# Substitutions in an antibody Fv against an HTH LytTR-type domain

The target is an HTH LytTR-type domain-containing protein from Cytophagales: MKQTSISIGGRQNVNPKEVIRLQADINYTRVFLADGKKILVATTLKEIEIRFSAFPKFVRINKSVIINIDCIKYINDEQIIFQNGETLTPSRRRKKAFFAIYHH

The starting Fv, with heavy and light chains each numbered sequentially, is: VH: QVQLVQSGAEVKKPGSSVKVSCKASGGTFSNDLVSWVRQAPGQGLEWMGWINPSRGRTNYAQKFQGRVIITADESSNTAYMELNSLKSEDTAVYYCAKQRIPGQLFYDDDDHEALEIWGQGTMVTVSS VL: DIVLTQTPLSLPVSLGDQASISCRSSQSLLDDEGDTFLHWYLQKPGQSPKLLIYKVSNRYSGVPDRFSGSGSGTDFTLKISRVEAEDLGVYFCSQTDPVLRHTFGAGTKLELK

Predicted starting complex, target first:
């Protein structure tokens, strides 16, 4: 099986299929992996978004968060729950936008 | 430089329907919503609805719910607005416009959600 | 439902004048992330509307710096420091709500005295 690797800065690469979300943290980005590992890089979320643009399963839900929609287990009124059990609580505005644009 | 090119002017009778097309040229809709806005002669702007062309999701203004159908054909880069049960007060110029989906940034531009690029407009006249 | 009220509805000017257009919202446009999605459009005679200012104060690409936007909460202002002939037309304020719907003010016609 061929695997694609994407640079996230700091000479670090990730397999996009193993990334559940990307989180802006001031001047850094946290990369959340499906196995529970987290990587902190000095590359901005805007720059990482450009690198991930070939992977349409990554969706920015607000100015600080990009998620992998293939890693969503379900969504309730309060949270996005990922297959690995991690959760994300978007702002009220972004939750409404996400539901309007992407929810069936 | 994306441009939105709309279909030509139409004259319709009351009770009929109209379908206006909006084609993207020099780019695609793939990361945007397409909104439809109308303007009656001498009047202001009235938002009608949007479509997410990549997913087929729509959102309509309450005033037009049940009368408007917005569709898209991603393979032809074309969106459509159909308005049914036409009345004389539906006489207006109908615009399509692109708006960014929140957080879909490909450049260093700010995320604004505004109607960024507009079509040239399509005059629809409803008269007996 | 958010209502945007523009004043004045007609603004006669001479070329070179300063111009100021008000937009008032029926409720605060400040969202829970601290952003305000209030925009200004210019529709020149015989043309489609064009984006001028987004998110209160940001000039869209190619918009001259004589245009400035300001305000917060419910009260917003568009200013033109020196009106030129190409600035004549109808100015609309608009807001984008959380489900990406739009509402417009009634417009302000900037016209020669």
């Amino acid at each position: 099986m061929k695997q694609t690797s994407i640079s996230i800065g700091g000479r670090q690469n990730v397999n996009p299929k193993e990334v559940i979300r990307l989180q802006a943290d001031i001047n850094y980005t946290r990369v959340f992996l499906a196995d529970g590992k987290k990587i902190l890089v000095a590359t901005t979320l805007k720059e990482i978004e450009i690198r991930f643009s070939a992977f349409p399963k990554f969706v920015r839900i607000n100015k600080s968060v990009i998620i992998n929609i293939d890693c969503i287990k379900y969504i309730n009124d309060e949270q996005i729950i990922f297959q690995n059990g991690e959760t994300l609580t978007p702002s009220r505005r972004r939750k409404k936008a996400f539901f309007a644009i992407y929810h069936h | 430089q994306v441009q939105l090119v709309q279909s030509g002017a139409e004259v319709k009778k009351p009770g009929s329907s109209v379908k206006v097309s909006c084609k993207a040229s020099g780019g695609t809709f793939s990361n945007d919503l397409v909104s439809w806005v109308r303007q009656a002669p001498g009047q202001g702007l009235e938002w009608m609805g949007w479509i997410n062309p990549s997913r087929g999701r729509t959102n309509y203004a309450q005033k037009f719910q049940g009368r408007v159908i917005i569709t898209a054909d991603e393979s032809s880069n074309t969106a459509y607005m159909e308005l049914n049960s036409l009345k004389s007060e539906d006489t207006a110029v109908y615009y399509c416009a692109k708006q960014r989906i929140p957080g879909q940034l490909f450049y260093d531009d700010d995320d604004h959600e505004a109607l960024e690029i507009w079509g040239q407009g399509t005059m629809v006249t409803v008269s007996s | 439902d958010i209502v945007l009220t523009q004043t004045p509805l007609s603004l006669p000017v001479s070329l070179g004048d300063q111009a100021s257009i008000s937009c008032r919202s029926s409720q605060s446009l400040l969202d829970d992330e601290g952003d305000t999605f209030l925009h200004w459009y210019l529709q020149k005679p015989g043309q489609s509307p064009k984006l001028l200012i987004y998110k209160v104060s940001n000039r869209y690409s190619g918009v001259p710096d004589r245009f400035s936007g300001s305000g917060s909460g419910t009260d917003f202002t568009l200013k033109i420091s020196r009106v030129e002939a190409e600035d004549l037309g109808v100015y609309f304020c608009s807001q984008t709500d959380p489900v990406l719907r739009h509402t417009f003010g009634a417009g302000t016609k900037l016209e020669l005295k």

All structures and binding changes here are computed, and none has been checked by experiment.

1. The first mutant combines light D32W and F37M in CDR-L1 and is predicted to bind worse than the starting design, our initial baseline. Light D32 hydrogen-bonds to the backbone of target R92, and light F37 lies against target R93. The mutant cannot be placed reliably, though losing an acid beside these arginines is a plausible cost.

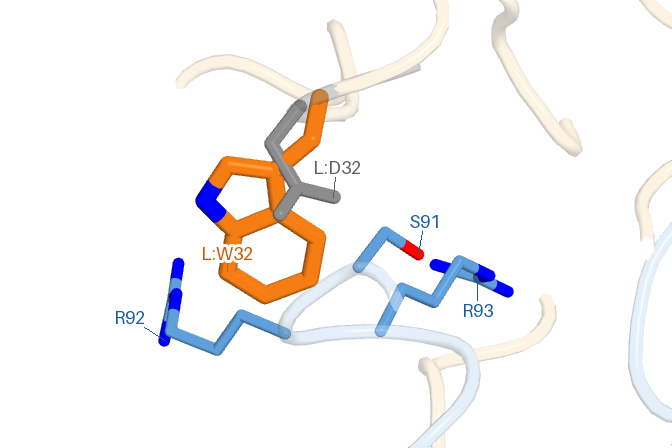
Light D32W, overlaid on the earlier pose near target S91, R92 and R93, with the old side chain gray, the new one orange and target residues blue. The close-ups each come from a single predicted structure, whose polar contacts are dashed; the text counts only contacts that most of the models share.

2. With light F37Y in CDR-L1 and light P98Y in CDR-L3, the modelled interface improves. Light Y37 keeps the contact with target R93. Light Y98 retains proline's contacts with target R93 and K96 and its backbone bond to A97, and also reaches R92. Aromatic rings suit long, basic side chains, which may explain the gain. Both substitutions enter the baseline.

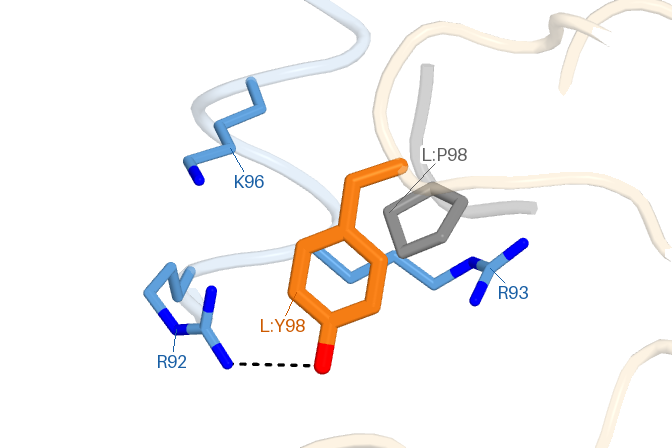
Light P98Y with target R92, R93 and K96.

3. Light D32G alone is expected to give a much weaker binder. The aspartate touches target S91 and R92 and hydrogen-bonds to the backbone of R92 and R93. Glycine has no side chain to do this, and no dependable pose emerges, suggesting that the aspartate anchors CDR-L1.

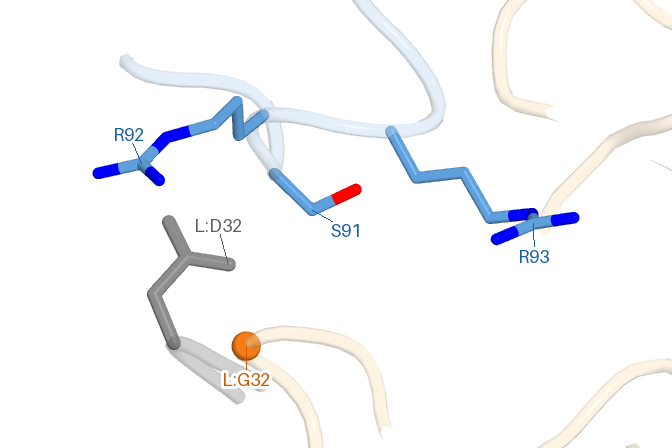
Light D32G with target S91, R92 and R93.

4. Pairing light E33V in CDR-L1 with light T96S in CDR-L3 is predicted to destabilize the complex greatly. Light E33 hydrogen-bonds to target S91 and forms a salt bridge with R94, whereas valine only grazes S91. Light S96 preserves the backbone bond to target R93, so the lost glutamate is the likelier cause, even though heavy D111 picks up a bridge to R94.

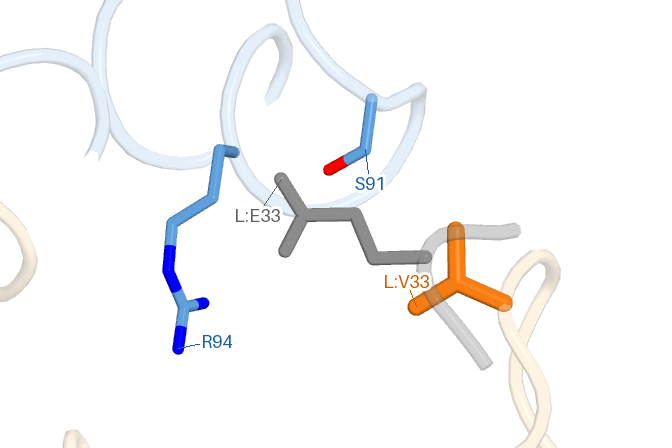
Light E33V with target S91 and R94.

5. Heavy G103E in CDR-H3, together with light D97S in CDR-L3, is predicted to diminish binding sharply. The original residues use their backbones to bond to the target, heavy G103 to R60 and light D97 to R93. The mutant's placement is too uncertain to show which bond suffers.

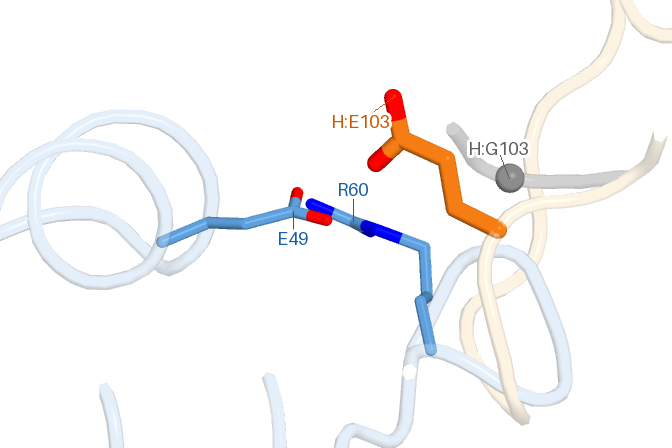
Heavy G103E, overlaid on the earlier pose near target E49 and R60.

6. A mutant carrying heavy R57Q in CDR-H2 and heavy G103D is predicted to bind far worse. Heavy R57 hydrogen-bonds to the backbone of target F99, A100 and H103, at the end of a helix, where exposed carbonyls welcome a positive charge. Shorter, neutral glutamine may serve poorly there, but the glycine also changes and no trustworthy pose separates the effects.

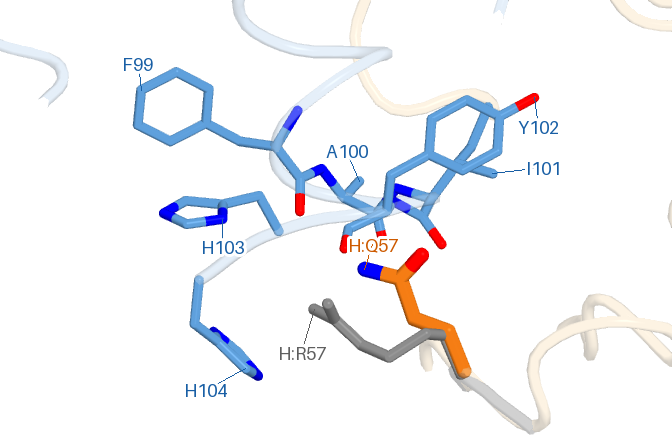
Heavy R57Q, overlaid on the earlier pose near target F99 through H104.

7. Heavy F106G in CDR-H3 is predicted to boost binding. The phenylalanine rests against target K46 and I50, while glycine only brushes E49 and S53. Meanwhile heavy L105 gains contact with target E49, heavy G103 bonds backbone to backbone with R60, and heavy R55 trades a bond to target P56 for a salt bridge with D70. Removing the ring probably lets the loop settle more comfortably. This mutant becomes the baseline.

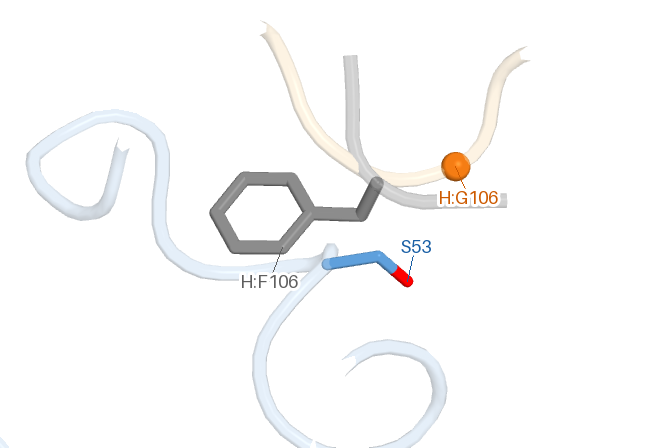
Heavy F106G near target S53, with the old binder overlaid on the new pose.

8. Combining heavy G103R with light Y98L gives what is expected to be a much weaker binder. Its pose is unresolved, so the fate of the tyrosine's contacts with target R92, R93 and K96 is unknown. Since acids and now a base at heavy 103 accompany large predicted losses, side-chain size may matter more there than charge.

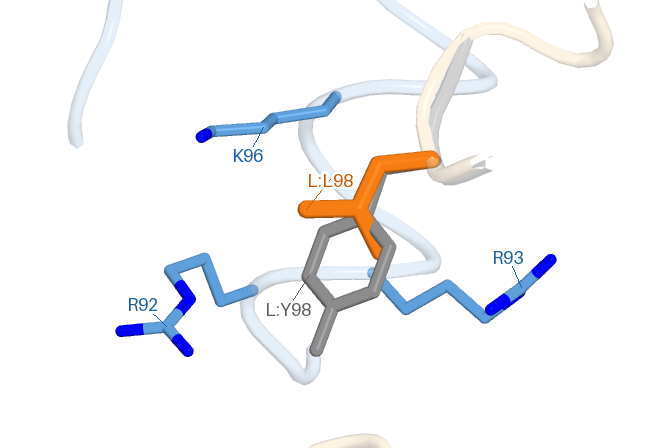
Light Y98L, overlaid on the earlier pose near target R92, R93 and K96.

9. When heavy L105F in CDR-H3 accompanies the reversion light Y98P, the modelled interface deteriorates. Heavy L105 sits among target E49, F52, S53, F58, V59, R60 and I66, a patch with a hydrophobic core. The larger, flatter phenylalanine loses S53 and R60, while light P98 gives up target R92. Either loss could contribute.

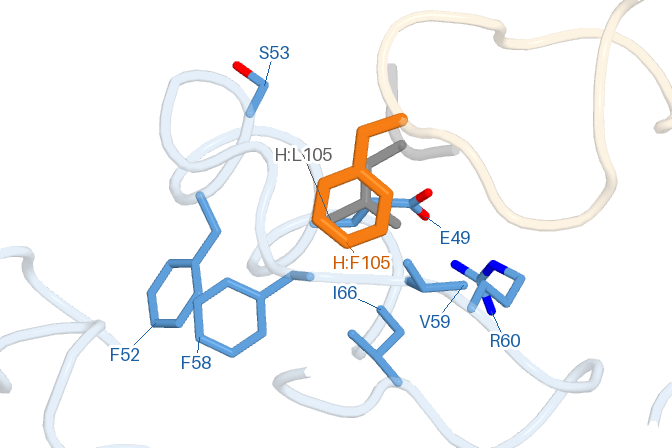
Heavy L105F with target E49, F52, S53, F58, V59, R60 and I66.

10. Heavy R55H in CDR-H2 plus heavy L105I is predicted to destabilize the complex. Histidine still touches target Y102 but loses the salt bridge to D70. Isoleucine, branching closer to the backbone than leucine, misses target V59 and R60. This hints that shape matters in that patch, although the lost bridge could also explain the result.

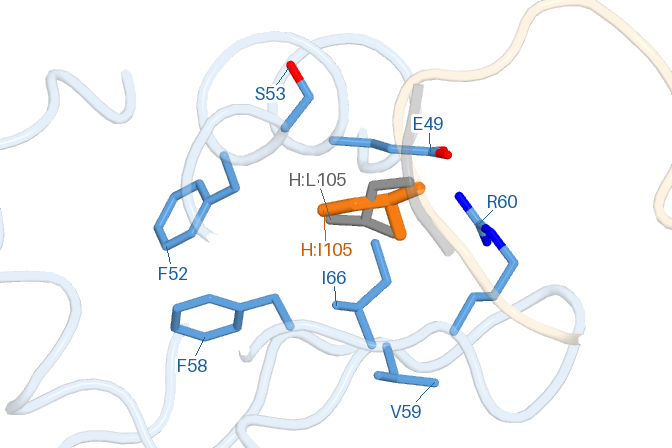
Heavy L105I with target E49, F52, S53, F58, V59, R60 and I66.

11. Heavy G103E returns, now with light D97G, and the mutant is predicted to bind far worse. Light G97 keeps its backbone bond to target R93. Heavy E103 touches target R60 but no longer bonds to its backbone, heavy L105 loses target E49 and F52, and heavy R55 loses D70. A side chain at heavy 103 seems to displace the loop, though this substitution is never tested alone.

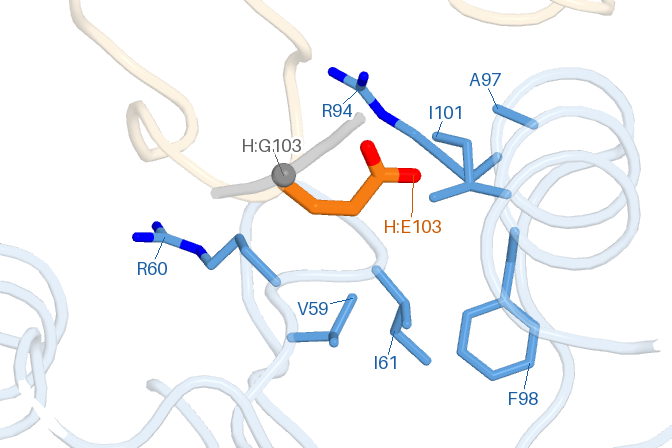
Heavy G103E with target V59, R60, I61, R94, A97, F98 and I101.

12. Light Y37H and Y98R together leave predicted binding about the same. Histidine adds a hydrogen bond to target R93. Arginine keeps the contacts with target R93, K96 and A97 but brings a positive charge close to R92. Gain and penalty may cancel, and the baseline keeps both tyrosines.

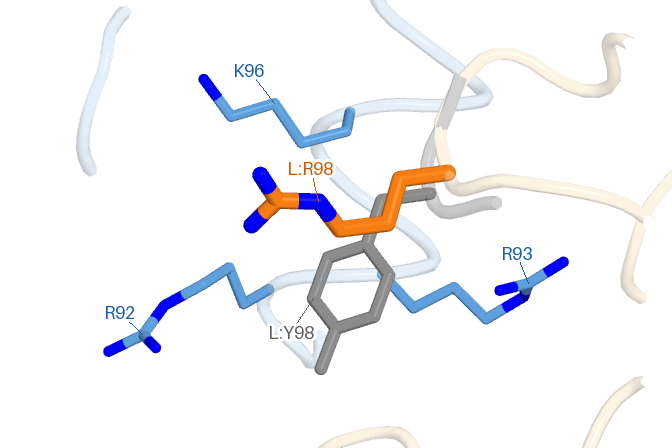
Light Y98R with target R92, R93 and K96.

13. Heavy D111E in CDR-H3 makes little difference to the modelled interface and is not kept. Aspartate forms salt bridges with target R60 and R94, whereas the longer glutamate retains only R94. The bridge to R60 therefore appears dispensable.

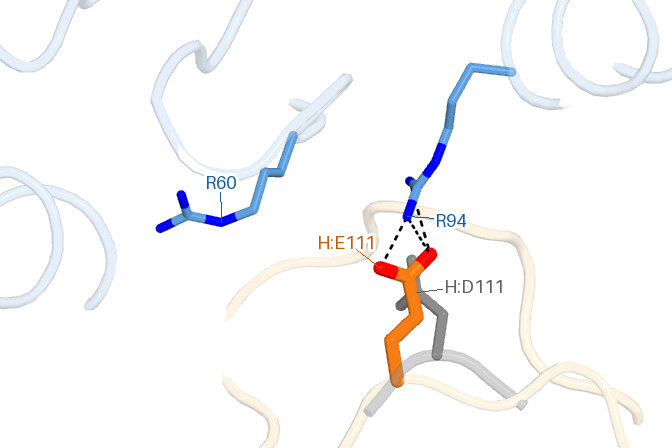
Heavy D111E with target R60 and R94.

14. Heavy E113R in CDR-H3, made with light Y98P, is predicted to diminish binding. The charge reversal replaces a salt bridge to target R93 with a hydrogen bond to its backbone, and light P98 touches neither R92 nor R93. Light D31 and heavy D111 also lose their bridges to target R93 and R94, respectively. Both substitutions may disturb this charged network.

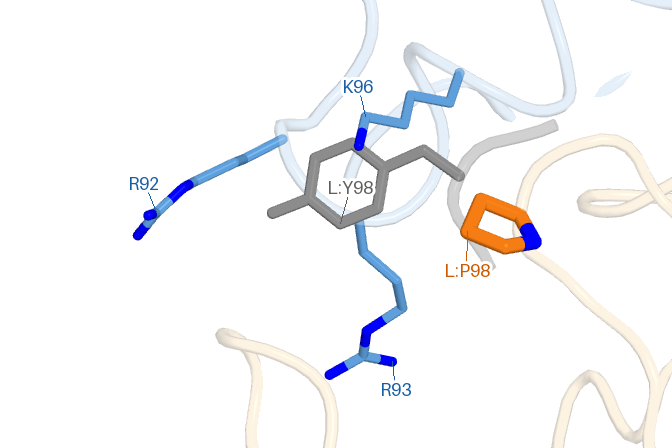
Light Y98P with target R92, R93 and K96.

15. Heavy N31Y in CDR-H1 and heavy N52L in CDR-H2 are together predicted to stabilize the complex. Heavy N31 hardly reaches target P56, while tyrosine lies against both P56 and K57. Leucine gives up asparagine's hydrogen bond to the backbone of target I101 but contacts both I101 and Y102. Added nonpolar contact probably outweighs the lost bond, and both substitutions are kept.

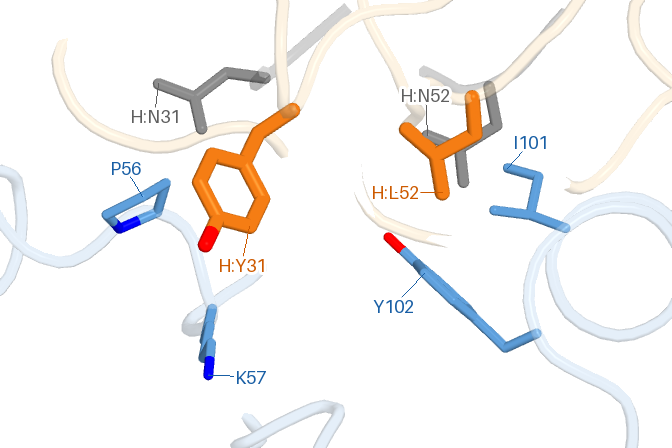
Heavy N52L and N31Y with target P56, K57, I101 and Y102.

The best design carries heavy N31Y, N52L and F106G with light F37Y and P98Y, and is expected to be a much stronger binder than the start: VH: QVQLVQSGAEVKKPGSSVKVSCKASGGTFSYDLVSWVRQAPGQGLEWMGWILPSRGRTNYAQKFQGRVIITADESSNTAYMELNSLKSEDTAVYYCAKQRIPGQLGYDDDDHEALEIWGQGTMVTVSS VL: DIVLTQTPLSLPVSLGDQASISCRSSQSLLDDEGDTYLHWYLQKPGQSPKLLIYKVSNRYSGVPDRFSGSGSGTDFTLKISRVEAEDLGVYFCSQTDYVLRHTFGAGTKLELK

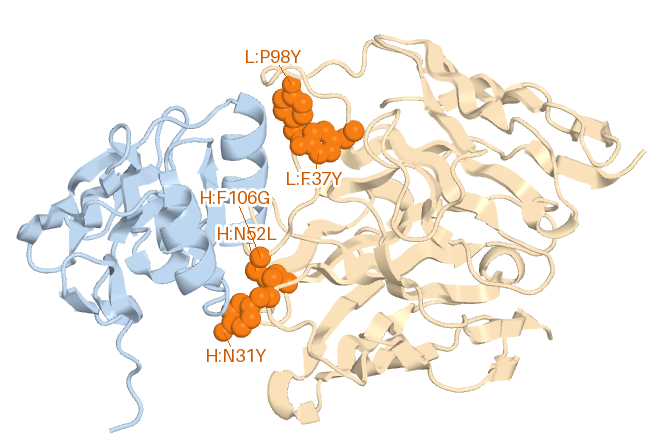
The final complex, with the target pale blue, the binder pale orange and side chains that differ from the start as orange spheres.

Against this target, the predictions favor acids around the stretch from S91 to R94, supplied by light D31, D32 and E33 and heavy D111 and E113. Light D32 has the clearest individual support. Tyrosines at light 37 and 98 suit the neighboring basic side chains, although a histidine and arginine pair does about as well.

Elsewhere, the models favor nonpolar contact: heavy L105 in the patch around target F52, F58 and I66, heavy W50 and L52 against target I101, and heavy Y31 against target P56 and K57. Arginines at heavy 55 and 57 complement target D70 and the backbone near H103. Glycine is preferred at heavy 103, for the backbone bond to target R60, and over phenylalanine at heavy 106.

The changes to avoid, judging mostly from paired substitutions, are adding a side chain at heavy 103, reshaping heavy L105, restoring proline at light 98, replacing those CDR-H2 arginines, and removing or reversing the charges of light D32, light E33 and heavy E113.